# Tuning a minibinder against an archaeal HEPN domain protein

Our target is a HEPN domain-containing protein from Archaea. The site is a stretch of neighbouring helices, with an adjoining loop, where nonpolar side chains lie among charged and polar ones.

The target sequence: MGFLDMFKRREEEPDNSALHSMKSSIKNAHTYISKFLDGTKEFQAARRHEEQYNNIKQRLVEMKIFLVEANTLVDKKIKNDITYQSDRLKNTEQLKKAIEMIIKELRDDNSEKDSGVIKFLETEMWNDDRKKRGFPTPQNHELLIHSLDDARVALKDLSFNLDGYNLQTTNPA

Our starting minibinder, 66 residues with two helices at the interface: SLSNLEADRIIYALYKGALFTARFFARKNGKMSPEKRKILEELEKSLEEFKKYIEKMKAERRRRRR

In silico complex, binder last:
């Protein structure tokens, strides 16, 4: 058992631990999305994929923008004396619904027919666009796709950390 | 209190951004299932109510300073 675990359990103040966890999740998601966007900066999709690929990039850019805004807000010091409020719990659940929708659109683990963004990039674009259009090497392509999956995992972590933040802010006992 | 408002503003910023992003992702190639569209519309309505709540809390903060 770690020395710090004993002290943190006794003195847990929600504003330090929960905010750091949320910030880490937001930062990781931003980092992994940025890796994909930077790594594919020069790539031009084949004509039949051009619209879909540009749409995917636009969606990722919008996600990056909102992550920057959220990171800025979390960087401010926030005292944790928030009492339990039903409206905030409802809004946190609605936020988690939106996040889960993003996660499923990237990759739907529970669907036998996964038509998500990651599947499209792995199969349709790889099969049609590799080698002919300055497409990344097989290894680099795999790393960029993995970066999107890492962003998906970071969003799952954010959803989980929202529960921790909410519990620490609404029930500080 | 002031800390409640700041926490609510963080959740609002994340909600606004996540909903906007989810809407883009759900509309793949201009297509969106009726189920997804209904969910997004409910989330949009809920976000507007949340915005009104934030405005109300800001007004309460100003009154307490008097």

The structures and binding effects we discuss are model predictions, and experiments might show something different. We compare each variant with the best design so far and carry its substitutions forward only if it comes out ahead.

## 1. F20S

We begin with F20S, and predicted binding holds about steady. The binder's Phe20 only grazes target Glu62, as does serine, so the ring apparently contributes little. Elsewhere, binder Ala7 gains target Arg88, while binder Ala22 loses target Ala98, Met101 and Ile102. We keep the starting design.

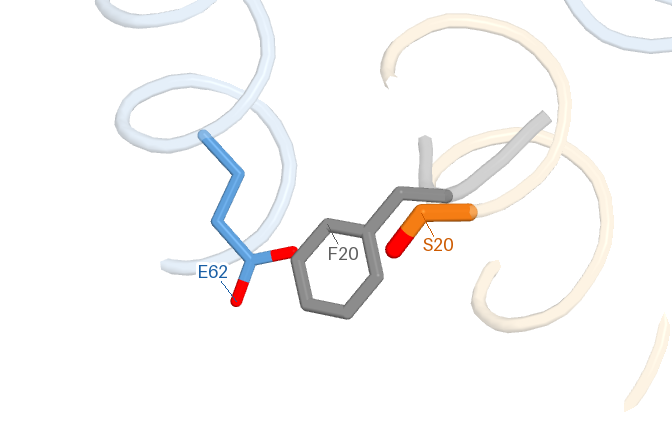
F20S beside target Glu62, with the old side chain gray, the new one orange and target residues blue. The close-ups each come from a single predicted structure, whose polar contacts are dashed; some don't hold up in repeat predictions, and the text doesn't count them.

## 2. I10Q and L43S

I10Q with L43S: a worse binder, by prediction. The binder's Ile10 rests on target Leu73, and its Leu43 on target Gln94, Lys97 and Ala98. Polar replacements plausibly weaken both greasy contacts, but the variant has no reliable placement, and we cannot separate the two effects.

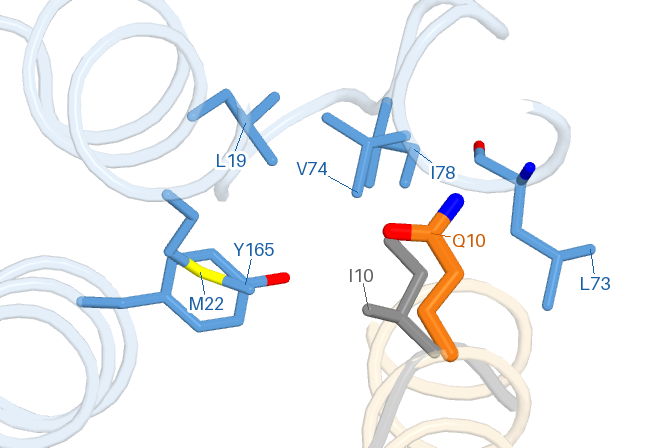
I10Q overlaid on the earlier pose, near target Leu73, Val74 and Ile78.

## 3. S1A, L14Y and N29L

Upon S1A, L14Y and N29L, the complex is predicted to form less readily, and its arrangement becomes uncertain. Binder Ser1 and Asn29 hardly engage the target, whereas Leu14 sits against target Ala70 and Leu95. Tyrosine may be too bulky and polar there, though it is not tested alone.

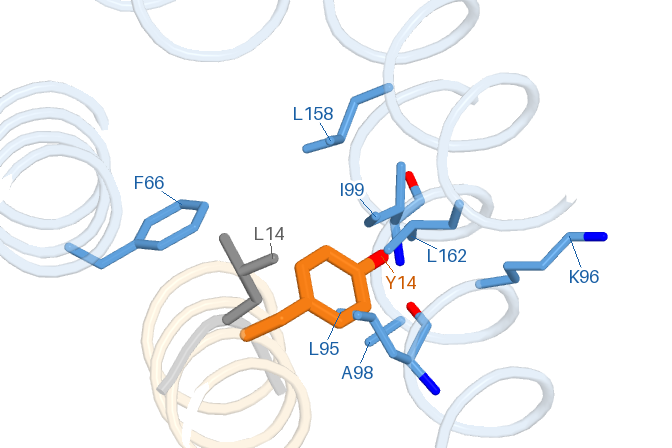
L14Y overlaid on the earlier pose, near target Phe66, Leu95 and Ile99.

## 4. L43M

When L43M is applied, contact with the target is expected to weaken. This single substitution leaves no dependable pose. Methionine is still hydrophobic, so we infer that leucine's particular shape matters where it lies along target Gln94, Lys97 and Ala98.

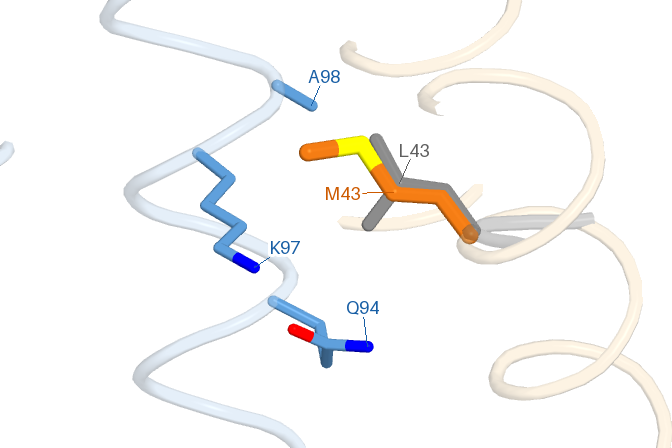
L43M overlaid on the earlier pose, with target Gln94, Lys97 and Ala98.

## 5. E6R, F25Q and K36A

Next come E6R, F25Q and K36A, and predicted binding worsens. In the starting binder, Glu6 touches target Ile78, Lys36 forms a salt bridge with target Glu105, and Phe25 nestles among target Arg59, Leu60, Met63, Ile102, Glu105 and Leu106. Losing the ring or the charge pair could each hurt, and the new pose is too uncertain to say more.

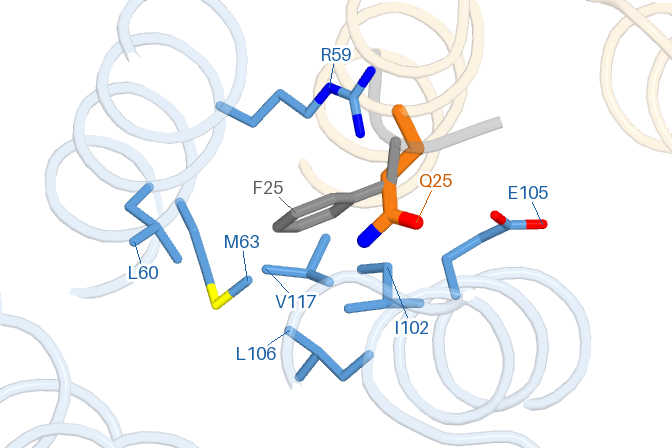
F25Q overlaid on the earlier pose, near target Arg59, Met63, Ile102 and Leu106.

## 6. A22M, F25D and I39M

A22M, F25D and I39M: a weaker predicted binder, with no trustworthy placement. Binder Ala22 fits against target Ala98, Met101 and Ile102, and binder Ile39 also meets Met101. Methionines might crowd that patch, while aspartate would bring a charge into the largely nonpolar surroundings of binder Phe25.

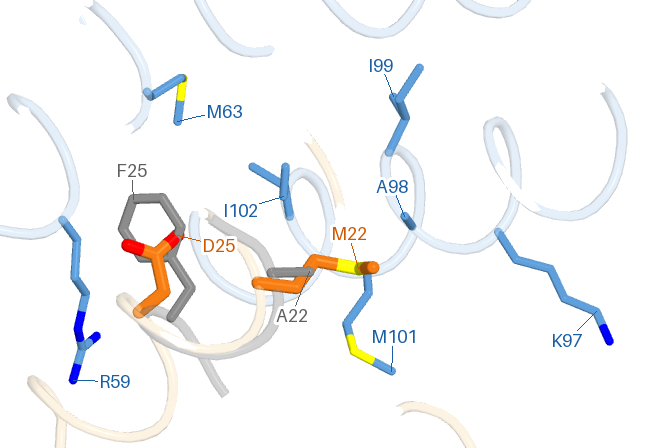
F25D and A22M overlaid on the earlier pose, near target Met63, Ala98, Met101 and Ile102.

## 7. K28H

Upon K28H, the modelled complex forms about as readily. Binder Lys28 hydrogen-bonds to the backbone of target Ser115, whereas histidine leans on target Arg59. Binder Ala7 and Ala22 also shed some packing. The exchange looks roughly even, and the starting design remains the best design so far.

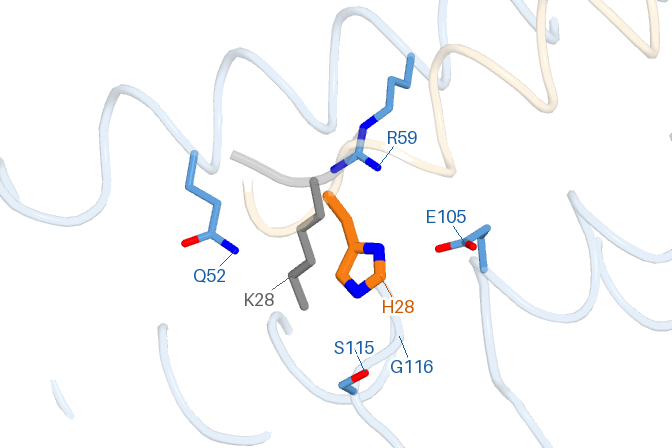
K28H with target Arg59, Glu105 and Ser115.

## 8. A26V, L43F and E49A

When A26V, L43F and E49A are applied, predicted binding weakens and the pose becomes doubtful. Binder Ala26 only brushes target Met101 and Glu105. Alanine at 49 cannot keep the salt bridge to target Lys90, and phenylalanine replaces the leucine that already looks sensitive to shape. Either could explain the decline.

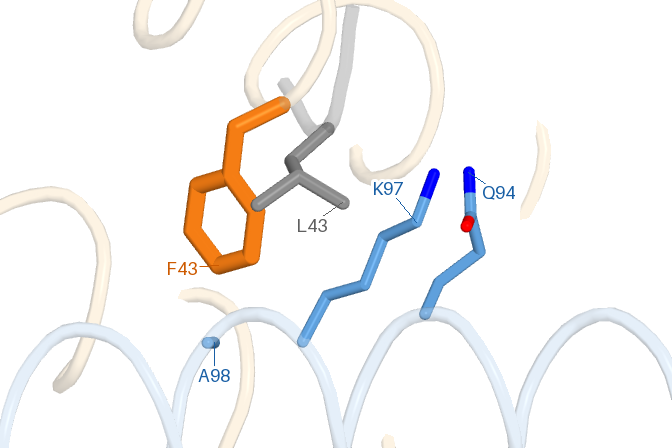
L43F overlaid on the earlier pose, with target Gln94, Lys97 and Ala98.

## 9. I11L, F25V and E49L

Now we take I11L, F25V and E49L, and computed binding worsens, with no settled pose. Leucine reshapes binder position 11, which meets target Leu95 and Tyr165. Valine may be too short to reach target Met63 and Ile102 from position 25, and the charge pairing with target Lys90 is removed again.

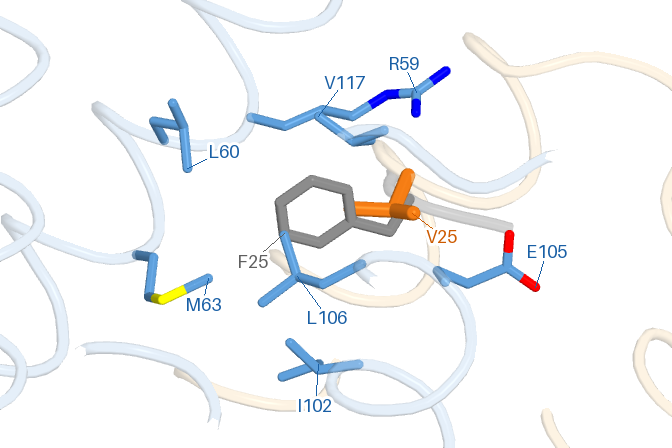
F25V overlaid on the earlier pose, near target Arg59, Met63 and Ile102.

## 10. T21L and Y53E

T21L with Y53E: a far better binder, by prediction. Binder Thr21 touches target Met63 and Ile102, and leucine keeps both while adding Glu62 and Phe66, plausibly filling this mostly nonpolar hollow better. Binder Tyr53 only skims target Gln85, whereas glutamate hydrogen-bonds to target Asn91. A little packing disappears elsewhere. We cannot divide the credit, and both substitutions enter the best design so far.

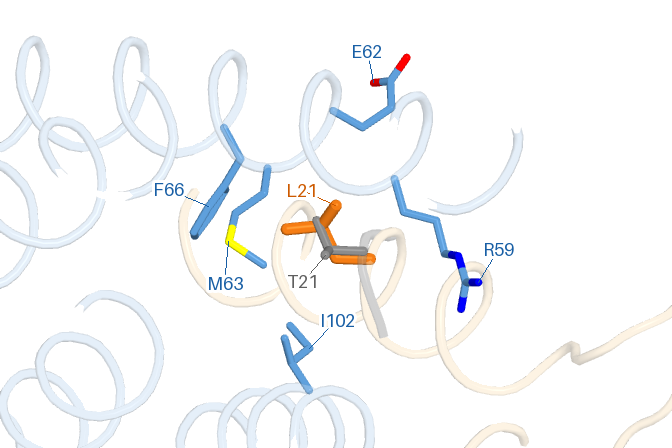
T21L among target Glu62, Met63, Phe66 and Ile102.

## 11. A13F and F25Y

Upon A13F and F25Y, the complex is predicted to form far less readily. Binder Ala13 sits lightly by target Phe66 and Leu73, where a ring may not fit. Tyrosine at binder position 25 adds a hydroxyl near target Leu106 and Val117, which could be costly to bury. With no reliable pose, both explanations are tentative.

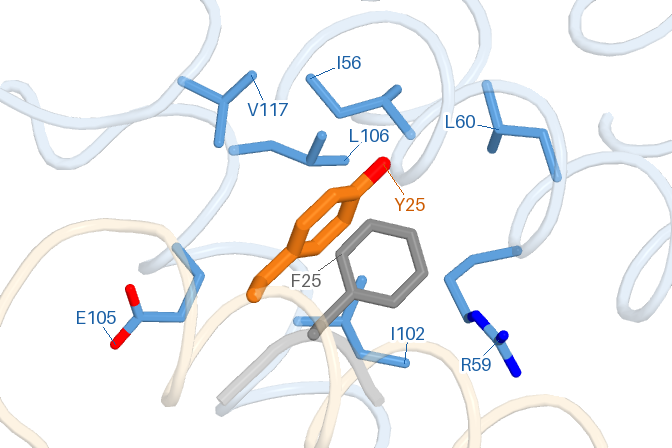
F25Y near target Arg59, Leu60, Leu106 and Val117.

## 12. A7D, L21F and F50M

When A7D, L21F and F50M are applied, expected binding weakens sharply. Binder Asp7 trades alanine's contact with target Tyr84 for a salt bridge to Lys77 and a hydrogen bond to Tyr165. Binder Met50 keeps target Asn91. Binder Phe21, however, leaves target Glu62, Met63 and Phe66 for Arg59, Leu60 and Leu106, retaining Ile102.

The binder shifts, and its residue 25 loses a backbone hydrogen bond to target Arg59. Perhaps the larger ring displaces the helix, and the new polar bonds cannot compensate.

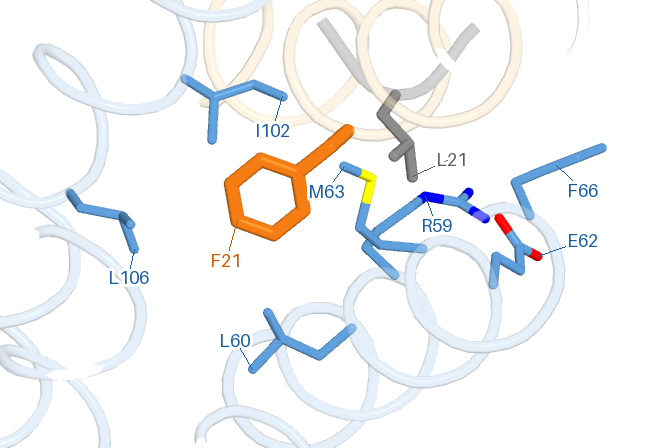
L21F near target Arg59, Leu60, Met63, Phe66 and Ile102.

## 13. L14A and G17Y

We turn to L14A and G17Y, and predicted binding worsens greatly, with no dependable placement. Binder Leu14 covers target Phe66, Ala70 and Leu95, so alanine probably leaves a gap. Binder Gly17 just brushes target Phe66, and tyrosine could collide with it.

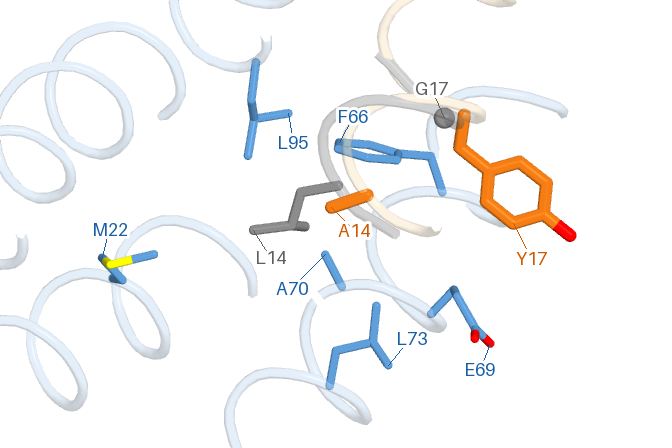
L14A and G17Y near target Phe66, Ala70, Leu73 and Leu95.

## 14. I10F

I10F: a better predicted binder. In the best design so far, binder Ile10 packs only against target Lys77. Phenylalanine keeps that contact and reaches target Leu19, Met22, Leu73, Val74 and Tyr165, suggesting a hydrophobic pocket that isoleucine leaves underfilled. The gain belongs to this substitution alone, and comes despite binder Glu53 losing its hydrogen bond to target Asn91. We carry it forward.

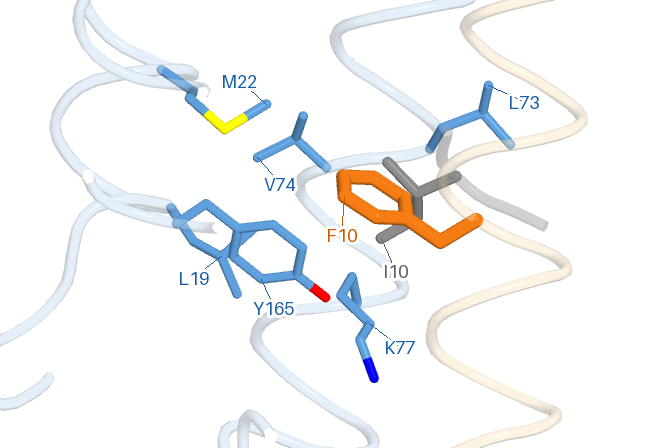
I10F among target Leu19, Met22, Leu73, Val74, Lys77 and Tyr165.

## 15. Y15F, F25M and A26V

Upon Y15F, F25M and A26V, the modelled complex forms more readily. Binder Phe15 retains target Gln94 and Leu95 without the hydroxyl. Binder Met25 keeps target Arg59, Met63 and Glu105, but loses Leu106 and the backbone hydrogen bond to Arg59, so a long, flexible nonpolar chain seems able to replace the ring.

Binder Val26 now rests on target Glu105, which alanine only grazed, and binder Lys28 swaps a salt bridge with Glu105 for contacts with target Gln58 and Arg59. We keep all three substitutions without crediting any one.

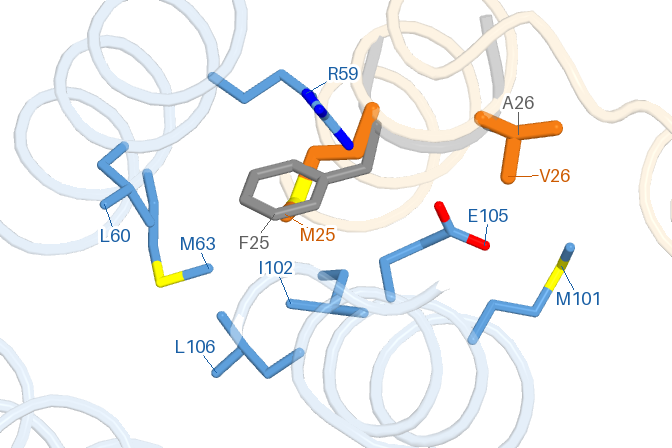
F25M and A26V near target Arg59, Met63, Ile102 and Glu105.

## 16. L19R and E42I

When L19R and E42I are applied, predicted binding weakens greatly. Binder Leu19 lightly touches target Ala98, and arginine finds no steady partner. Binder Ile42 meets target Gln94 but forfeits glutamate's salt bridge to Lys97. The pose shifts, and binder Phe10 loses target Met22. The lost charge pair, the added charge, or both may unsettle the fit.

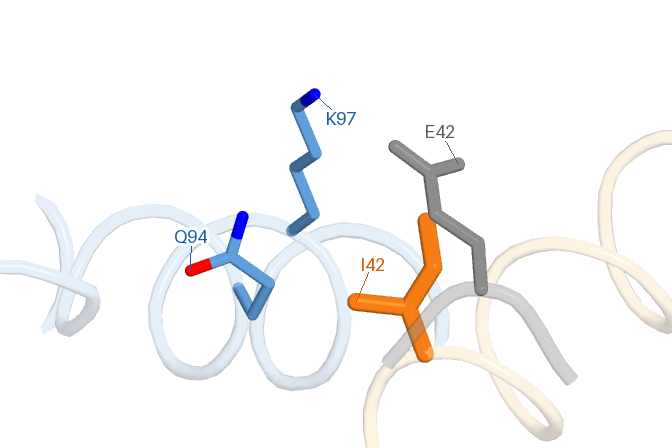
E42I beside target Gln94 and Lys97.

## 17. L21I and L43F

Here we have L21I and L43F, and computed binding worsens greatly, leaving the pose in doubt. Isoleucine branches nearer the backbone and may not reproduce leucine's reach to target Glu62, Met63, Phe66 and Ile102. Phenylalanine again replaces binder Leu43 against target Gln94, Lys97 and Ala98, so we cannot blame position 21 alone.

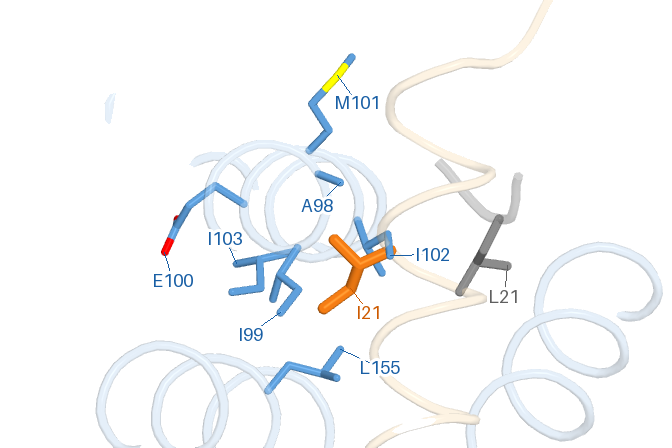
L21I overlaid on the earlier pose, near target Ala98, Met101 and Ile102.

## 18. D8N and N29S

D8N with N29S: a better binder, by prediction. Binder Asn8 gives up aspartate's salt bridge to target Arg88 and only grazes Leu89. Binder Ser29 loses asparagine's hydrogen bonds to target Glu105 and Ser115. These losses do not explain the gain.

The benefit may be indirect, since binder Ala7 and Ile11 now reach target Leu89, and binder Ser3 hydrogen-bonds to the backbone of target Tyr84. We keep both substitutions.

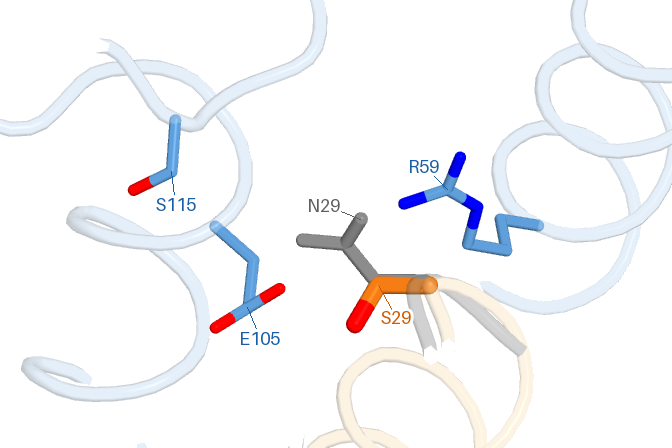
N29S near target Arg59, Glu105 and Ser115.

## What this target wants

The best design overall carries D8N, I10F, Y15F, T21L, F25M, A26V, N29S and Y53E. It is predicted to bind far better than the start, with a confidently modelled interface.

The final sequence: SLSNLEANRFIYALFKGALFLARFMVRKSGKMSPEKRKILEELEKSLEEFKKEIEKMKAERRRRRR

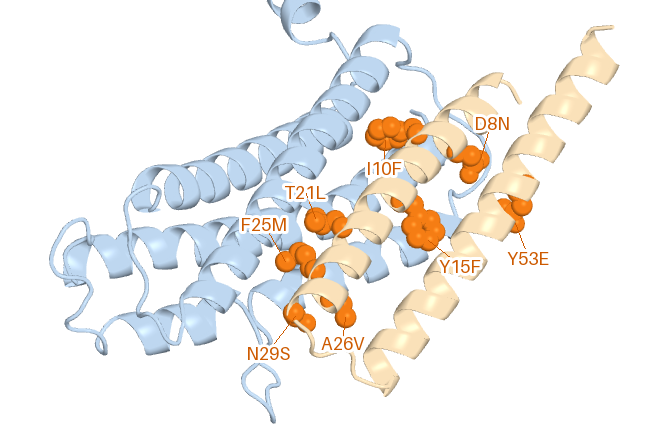
The final complex, with the target pale blue, the binder pale orange and side chains changed from the start as orange spheres.

The predictions favor a well-fitted nonpolar face on the binder's first helix. Its best-supported feature is phenylalanine at 10, in the pocket around target Leu73, Val74 and Tyr165. Binder Ile11, Leu14 and Phe15 gather on target Leu95, Leu21 sits by target Met63, Phe66 and Ile102, and methionine or phenylalanine serves at 25. On the second helix, they favor leucine at 43, where even methionine does worse.

Around this core, the favored design pairs binder Lys36 with target Glu105 and binder Glu53 with target Lys90 and Asn91, though extra polar bonds do not ensure better predicted binding. Binder positions 20 and 28 tolerate the substitutions tried.

The predictions lean against polar or short side chains at the nonpolar anchors, bulky ones at binder positions 13, 17 and 22, and removing the glutamates at 42 and 49. Those cautions come from combined substitutions, so we hold them more loosely than the lessons at positions 10 and 43.